Researcher: A tryptophan on one strand of our target, an SH3b domain-containing protein from unclassified Rickettsiales, stands out in a site rich in lysines. The binder is a 93-residue minibinder.

Target: MKYFIFFLLVNSIPIGTLGIEKNIFLSTKYNEVNLRNGPGTNHIINLKFLKKGIPLKVIDKYESWYRIIDYSGEKGWISKNQLSKNRYGIVKKSQVEVKIFPNQNSKIKAILYKNIVFRILKCKLRWCKINVEGNNAWIKKDNFWGVQKEELF

Starting design: MTADEVFAELEELAAANPGASADRDGNSYFISVTIEDESDLELVAEAEELVGRLVEALRRDKRERGETDPVRVQFPVFDENERVVGEIERVIR

The predicted pose of the binder on its target:
């Protein structure tokens, strides 16, 4: 009975869905977060993130350390306690428009420039609602980094 | 039902359906549905009924409060290519 329950749990998790956790986004929790070349405080700091809310994609885990990749392709290890589950996006292009409503014909609320970060509040099929400097707006998913194309929340 | 209560139902409908959106900015209300298959036509009908109730509730609230600022309600329906295939728009004065 105990082994049968364990076997059913293993069989109910298809190999293809194991990637759910390896493609999750986290963010920097503080305005200074160390990126190291290995999982531990004895590893060299290669660079520091100097802003809270930088979105980071998890690509590996070892104990209390996550290996991440950022929007520029930088890889390294960050301690779990320096990361947040709060969802953020970052502008990758030189500039992008954000709209009052999730409609291509909607009025432009603001223009965001490269490297601006913003909090993601919810995501629909093609648009996400965001907060940037206390203002709500809508941005197309194709116009920022920090969300999977098919993510809904 | 109050306008706030009707709009909360639209927000719940949107939360349950990824192809639907409901949002407000000041005196402007936005509701949308994207049709990807025939089952989305029932969602359009449900959203349209709630939009009608929202307009009536807003009109009543405006009369009772003597509010002079116009209130706008938009309800576009999109196809899977983001083209508008239907729309309701009301300005309540």
């Amino acid at each position: 009975m105990k082994y049968f329950i364990f076997f059913l749990l293993v069989n109910s998790i298809p190999i293809g869905t194991l990637g759910i956790e390896k493609n999750i986004f986290l963010s920097t929790k503080y305005n200074e977060v160390n990126l190291r070349n290995g999982p531990g405080t004895n590893h060299i700091i290669n660079l520091k993130f100097l802003k809270k809310g930088i979105p980071l994609k998890v690509i590996d885990k070892y104990e209390s350390w996550y290996r991440i990749i950022d929007y520029s392709g930088e890889k390294g290890w960050i301690s779990k306690n320096q990361l947040s589950k709060n969802r953020y996006g970052i502008v990758k292009k030189s500039q992008v428009e954000v709209k009052i409503f999730p409609n291509q014909n909607s009025k432009i609320k603001a223009i965001l420039y490269k490297n601006i970060v913003f909090r993601i509040l919810k995501c629909k099929l093609r648009w996400c609602k965001i907060n940037v400097e206390g203002n709500n707006a809508w941005i197309k998913k194709d116009n920022f980094w920090g969300v999977q194309k098919e993510e809904l929340f | 039902m109050t306008a706030d209560e009707v709009f909360a139902e639209l927000e719940e409908l949107a939360a349950a359906n990824p192809g639907a959106s409901a949002d407000r900015d000041g005196n402007s209300y936005f509701i949308s549905v994207t049709i990807e298959d025939e089952s989305d036509l029932e969602l359009v009908a449900e959203a349209e009924e709630l939009v009608g109730r929202l307009v009536e509730a807003l009109r009543r609230d405006k009369r009772e409060r003597g509010e002079t600022d116009p209130v706008r309600v938009q309800f576009p329906v999109f196809d899977e290519n983001e083209r508008v295939v239907g729309e309701i728009e009301r300005v309540i004065r």

How do they meet?

Modeller: Every structure and outcome here is a computed prediction, not a laboratory measurement. That tryptophan is W138, which hydrogen-bonds to binder D23. Binder F30 lies against the target loop F101, P102 and N103, and binder E82 pairs with target K140. Residues numbered 100 or above are always the target's, and the lower ones we discuss are the binder's. Each candidate is made from the incumbent, the best design so far.

Researcher: Is F7L+G19T+V84T an improvement or a regression from the start?

Modeller: A predicted regression. The candidate has no reliable placement on the target. Helix residue F7 and loop residue V84 have no lasting contact beforehand, and loop residue G19 only grazes L125, so the contacts don't explain it.

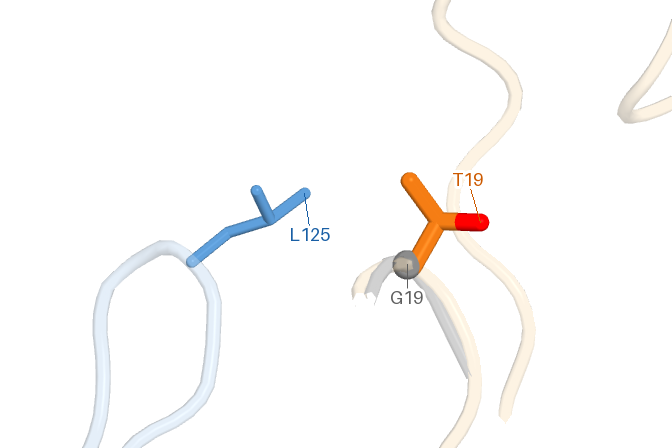
G19T beside target L125, overlaid on the earlier pose, with the old residue gray, the new orange and the target blue. Here and below, any dashes link polar atoms that lie close in one sampled model; a bond that most other predictions lack is treated as absent in the text.

Researcher: How does D23L+S28F compare with the incumbent in affinity?

Modeller: It is predicted to fall far short. On the first strand, D23 rests against F101 and W138 and, besides its hydrogen bond, forms a salt bridge with K129. Leucine can make neither polar interaction. Phenylalanine may also crowd F101 where the small second-strand S28 fits. Either could explain why no clear binding mode emerges.

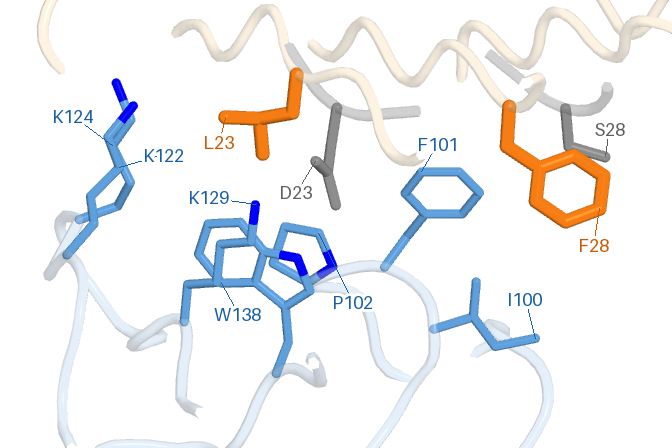
D23L+S28F with target F101, K129 and W138.

Researcher: Should E80D+E82L be considered a downgrade?

Modeller: Yes, a large predicted downgrade, with the docking left uncertain. In this binder loop, E80's backbone hydrogen-bonds to R126, while E82 lies along R126 and pairs with K140. Leucine removes a charge suited to that basic patch, and the shorter aspartate might reshape the loop.

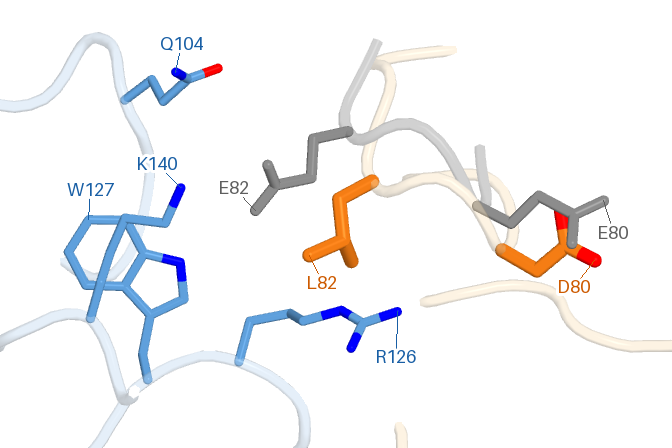
E80D+E82L with target R126, W127 and K140.

Researcher: How would you describe the impact of F30A+E80N?

Modeller: Negative, by the prediction, and no dependable pose remains. Alanine removes the second-strand ring that covers F101, P102 and N103, probably leaving a gap. E80N could also disturb the backbone bond to R126, so the blame can't be divided.

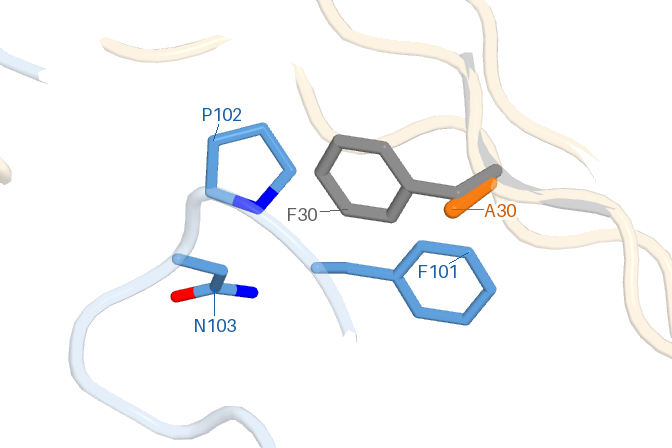
F30A overlaid on the earlier pose, with target F101, P102 and N103.

Researcher: Is F30Y+E82Q favourable or unfavourable for binding?

Modeller: Favourable in the prediction, so it becomes the incumbent. Tyrosine keeps the ring contacts and adds hydrogen bonds to N103 and the backbone of P102. Q82 stays against R126 but loses the K140 salt bridge. The new hydroxyl plausibly outweighs that loss, though the mutations come together.

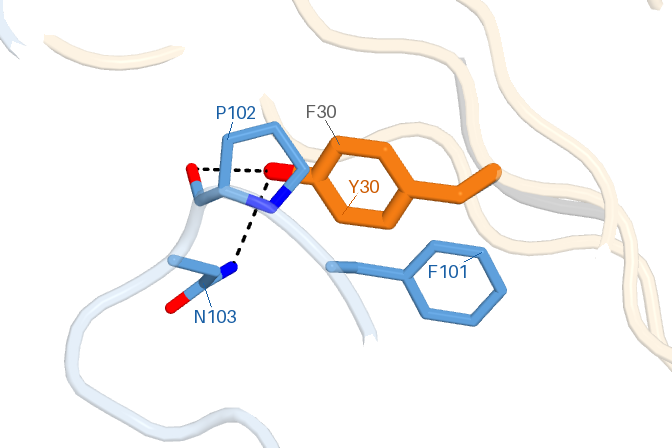
F30Y with target F101, P102 and N103.

Researcher: Does P18L+T34Y improve on that incumbent or regress?

Modeller: It is predicted to regress sharply, with no settled position on the target. P18 nestles against L125 and L152, and its rigid ring may hold its loop in shape. T34, on the second strand, has no stable contact, but a bulky tyrosine might not fit there.

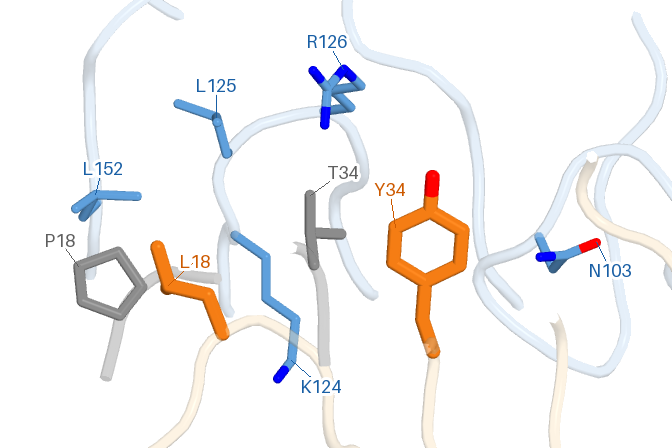
P18L+T34Y with target L125, R126 and L152.

Researcher: How does Y30F+V85L measure up?

Modeller: It falls short in predicted affinity, and its placement is uncertain. Phenylalanine lacks the hydroxyl for bonding to P102 and N103, which supports a role for tyrosine. V85, on the fourth strand, makes no regular target contact, though an indirect effect remains possible.

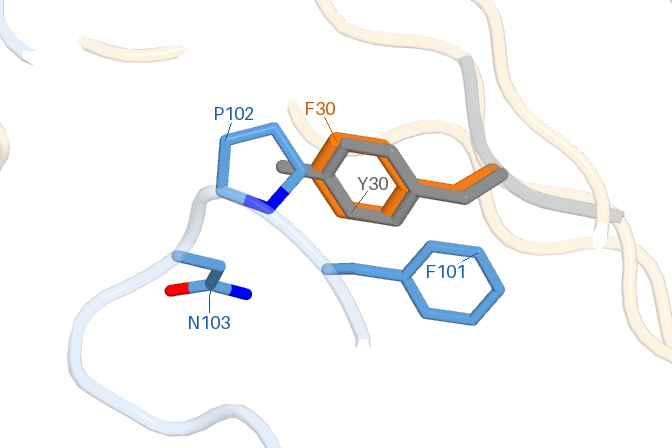
Y30F with target F101, P102 and N103.

Researcher: Would G19T+Q82E count as a downgrade?

Modeller: Yes, a computed downgrade, in a different pose. T19 brushes K124, where glycine brushed L125. E82 forms a salt bridge with R126 and hydrogen bonds with N103, W127 and the Q104 backbone. A well-connected residue evidently doesn't guarantee a better interface overall.

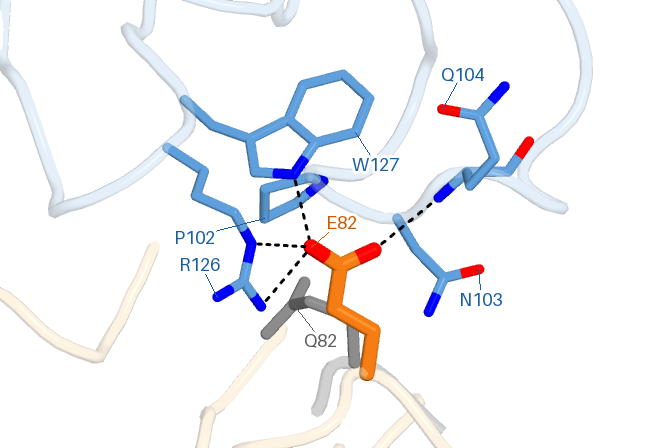
Q82E with target N103, Q104, R126 and W127, the old binder overlaid on the new pose.

Researcher: What is the effect of Y30F+E48A+Q82E?

Modeller: Most likely negative, according to the prediction. The pose shifts again, and E82 finds the same partners as in the previous candidate. F30 now meets I100 and F101, without tyrosine's hydrogen bonds, which may be the cost. Position 48, in the second helix, has no persistent contact either way.

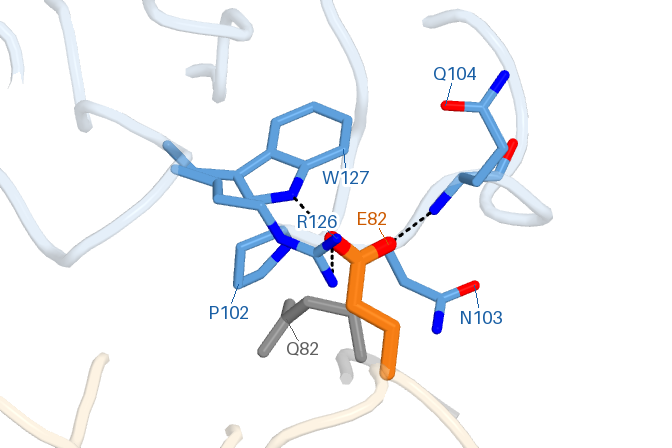
Q82E near target N103, R126 and W127, with the old binder superimposed on the new pose.

Researcher: Is R24M+S28N+F78W favourable or unfavourable?

Modeller: Unfavourable, as modelled, and the binder sits differently. On the third strand, W78 reaches F101 as well as N103, but N28 loses serine's contact with F101. First-strand position 24 trades a glancing contact with F101 for one with N136. The larger ring apparently doesn't make up for the rearrangement.

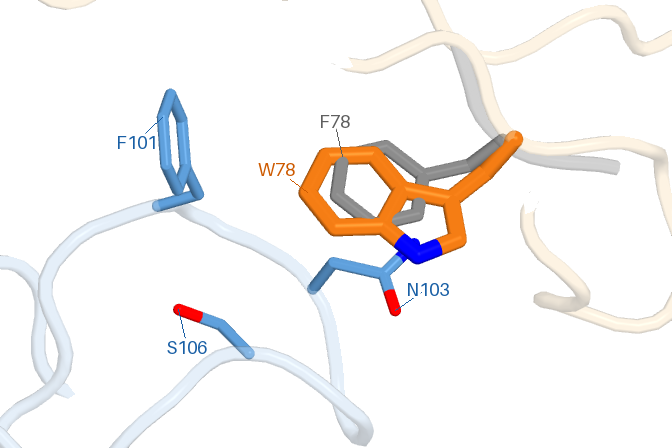
F78W with target F101, N103 and S106, the old binder overlaid on the new pose.

Researcher: Is S21V+Q82E an improvement or a regression?

Modeller: A large predicted improvement, and the new incumbent. On the first strand, S21 only skims P102 and K124, whereas valine settles against P102 and W138, nonpolar surfaces that suit it. E82 regains the K140 salt bridge, and T34 takes over from P18 against L125. Since Q82E also appears in losing candidates, valine looks important, but it isn't tested alone.

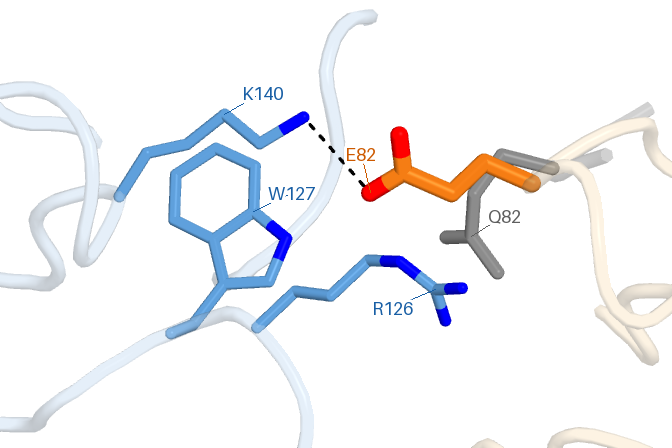
Q82E with target R126, W127 and K140.

Researcher: How does D23R+P76S compare with this incumbent?

Modeller: Its expected affinity is far lower, and no convincing pose appears. Arginine puts a long, positive side chain where aspartate pairs with K129 and bonds to W138, so repulsion and crowding are likely. P76 scarcely reaches N103, though replacing it could alter the third strand.

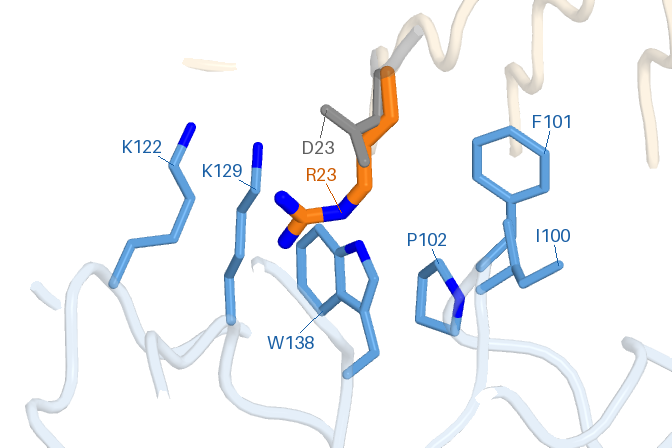
D23R overlaid on the earlier pose, with target F101, K129 and W138.

Researcher: Should I regard V21E+T34A as a downgrade?

Modeller: Yes, a large one in the prediction. E21 still meets P102 and W138, and adds contact with K124 and a salt bridge with K122. A34 lets go of L125, while P18 returns to it and F78 meets N103. Burying a charge beside tryptophan may cost more than the bridge repays, and losing threonine's contact may contribute.

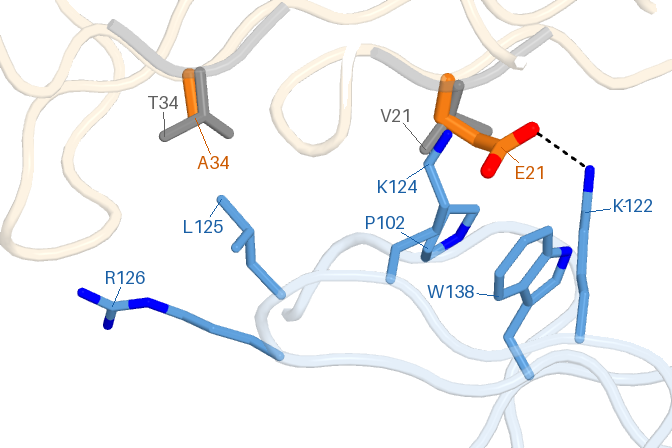
V21E+T34A with target P102, K122, L125 and W138.

Researcher: What impact does A15G+N17Q+Y30H have?

Modeller: A negative one is predicted. H30 keeps F101 and P102 but loses N103 and tyrosine's hydrogen bonds. Glycine, still only brushing K124, may loosen the first helix. New backbone bonds from loop residues Q17 to K124 and P18 to L125, plus F78 meeting N103, apparently don't compensate.

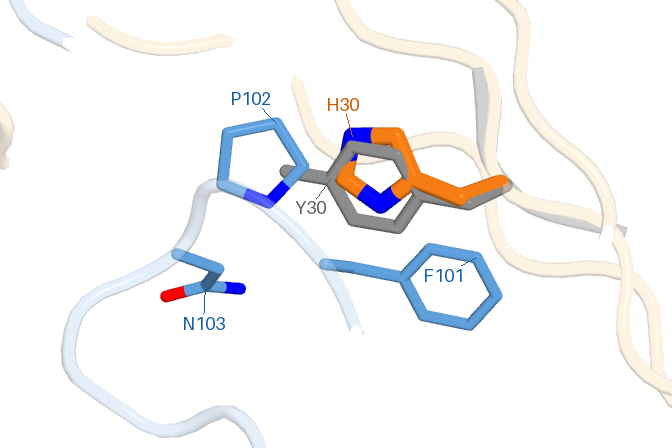
Y30H with target F101, P102 and N103.

Researcher: Would you call V21I+D25P+E82L favourable or unfavourable?

Modeller: Strongly unfavourable, as computed, with no trustworthy placement. Isoleucine may overfill valine's space by P102 and W138. Proline may distort the first strand where D25 lies against I100 and F101, and leucine cannot pair with K140. Any of these could be responsible.

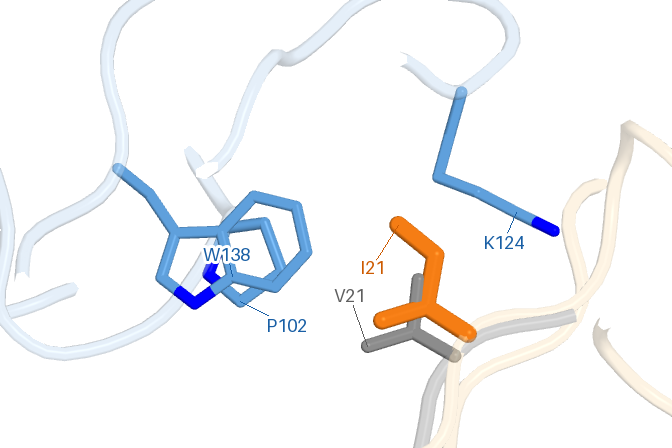
V21I with target P102, K124 and W138.

Researcher: Does G19T+E36L+E48A bring an improvement or a regression?

Modeller: A predicted improvement, and it is carried forward. Loop position 36 touches L125 before and after, but leucine is plausibly the better nonpolar partner. T19, like glycine, only grazes L125, and A48 has no lasting contact. Elsewhere, V21 gains K124 and D25 forms a salt bridge with K109. G19T and E48A also occur in losing candidates, which points toward E36L without isolating it.

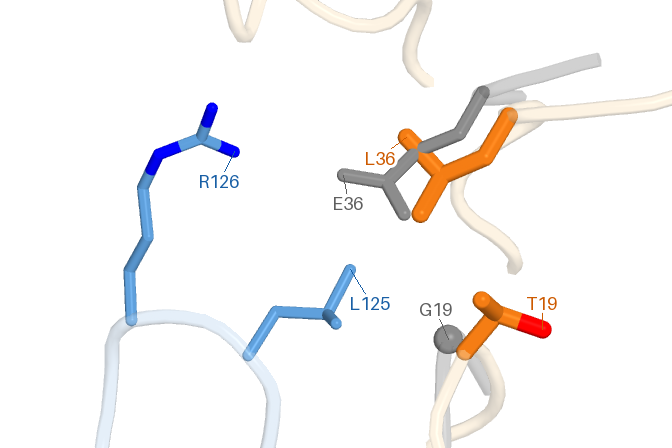
G19T+E36L with target L125 and R126.

Researcher: Which design is best overall?

Modeller: That one, with predicted binding far better than the start's. It carries G19T+S21V+F30Y+E36L+E48A, with position 82 back at glutamate.

Final design: MTADEVFAELEELAAANPTAVADRDGNSYYISVTILDESDLELVAEAAELVGRLVEALRRDKRERGETDPVRVQFPVFDENERVVGEIERVIR

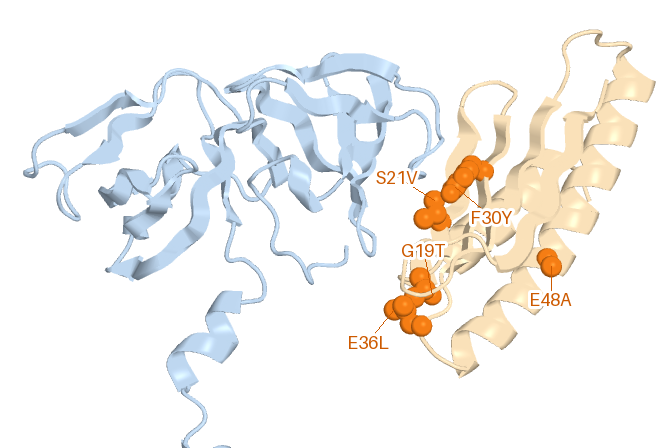
The final complex, with the target pale blue, the binder pale orange and side chains that differ from the start as orange spheres.

Researcher: What does this target want from a binder?

Modeller: The predictions favour compact nonpolar contacts surrounded by acidic side chains facing lysines. That means valine at 21 against P102 and W138, and tyrosine at 30, whose ring and hydroxyl both engage the loop from F101 to N103. T34 and L36 cover L125, P18 meets L152, and a small S28 fits beside F101. D23 pairs with K129, D25 with K109 and E82 with K140. The backbone contributes too, bonding to K124 from positions 14, 17 and 20, and to R126 from 80.

Because the mutations come in groups, the cautions are inferences. The predictions disfavour leucine or arginine at 23, leucine at 82, a charge at 21, and replacing tyrosine at 30. They also argue against extra bulk at 28 or 34, removing the proline at 18, or putting one into the strand at 25.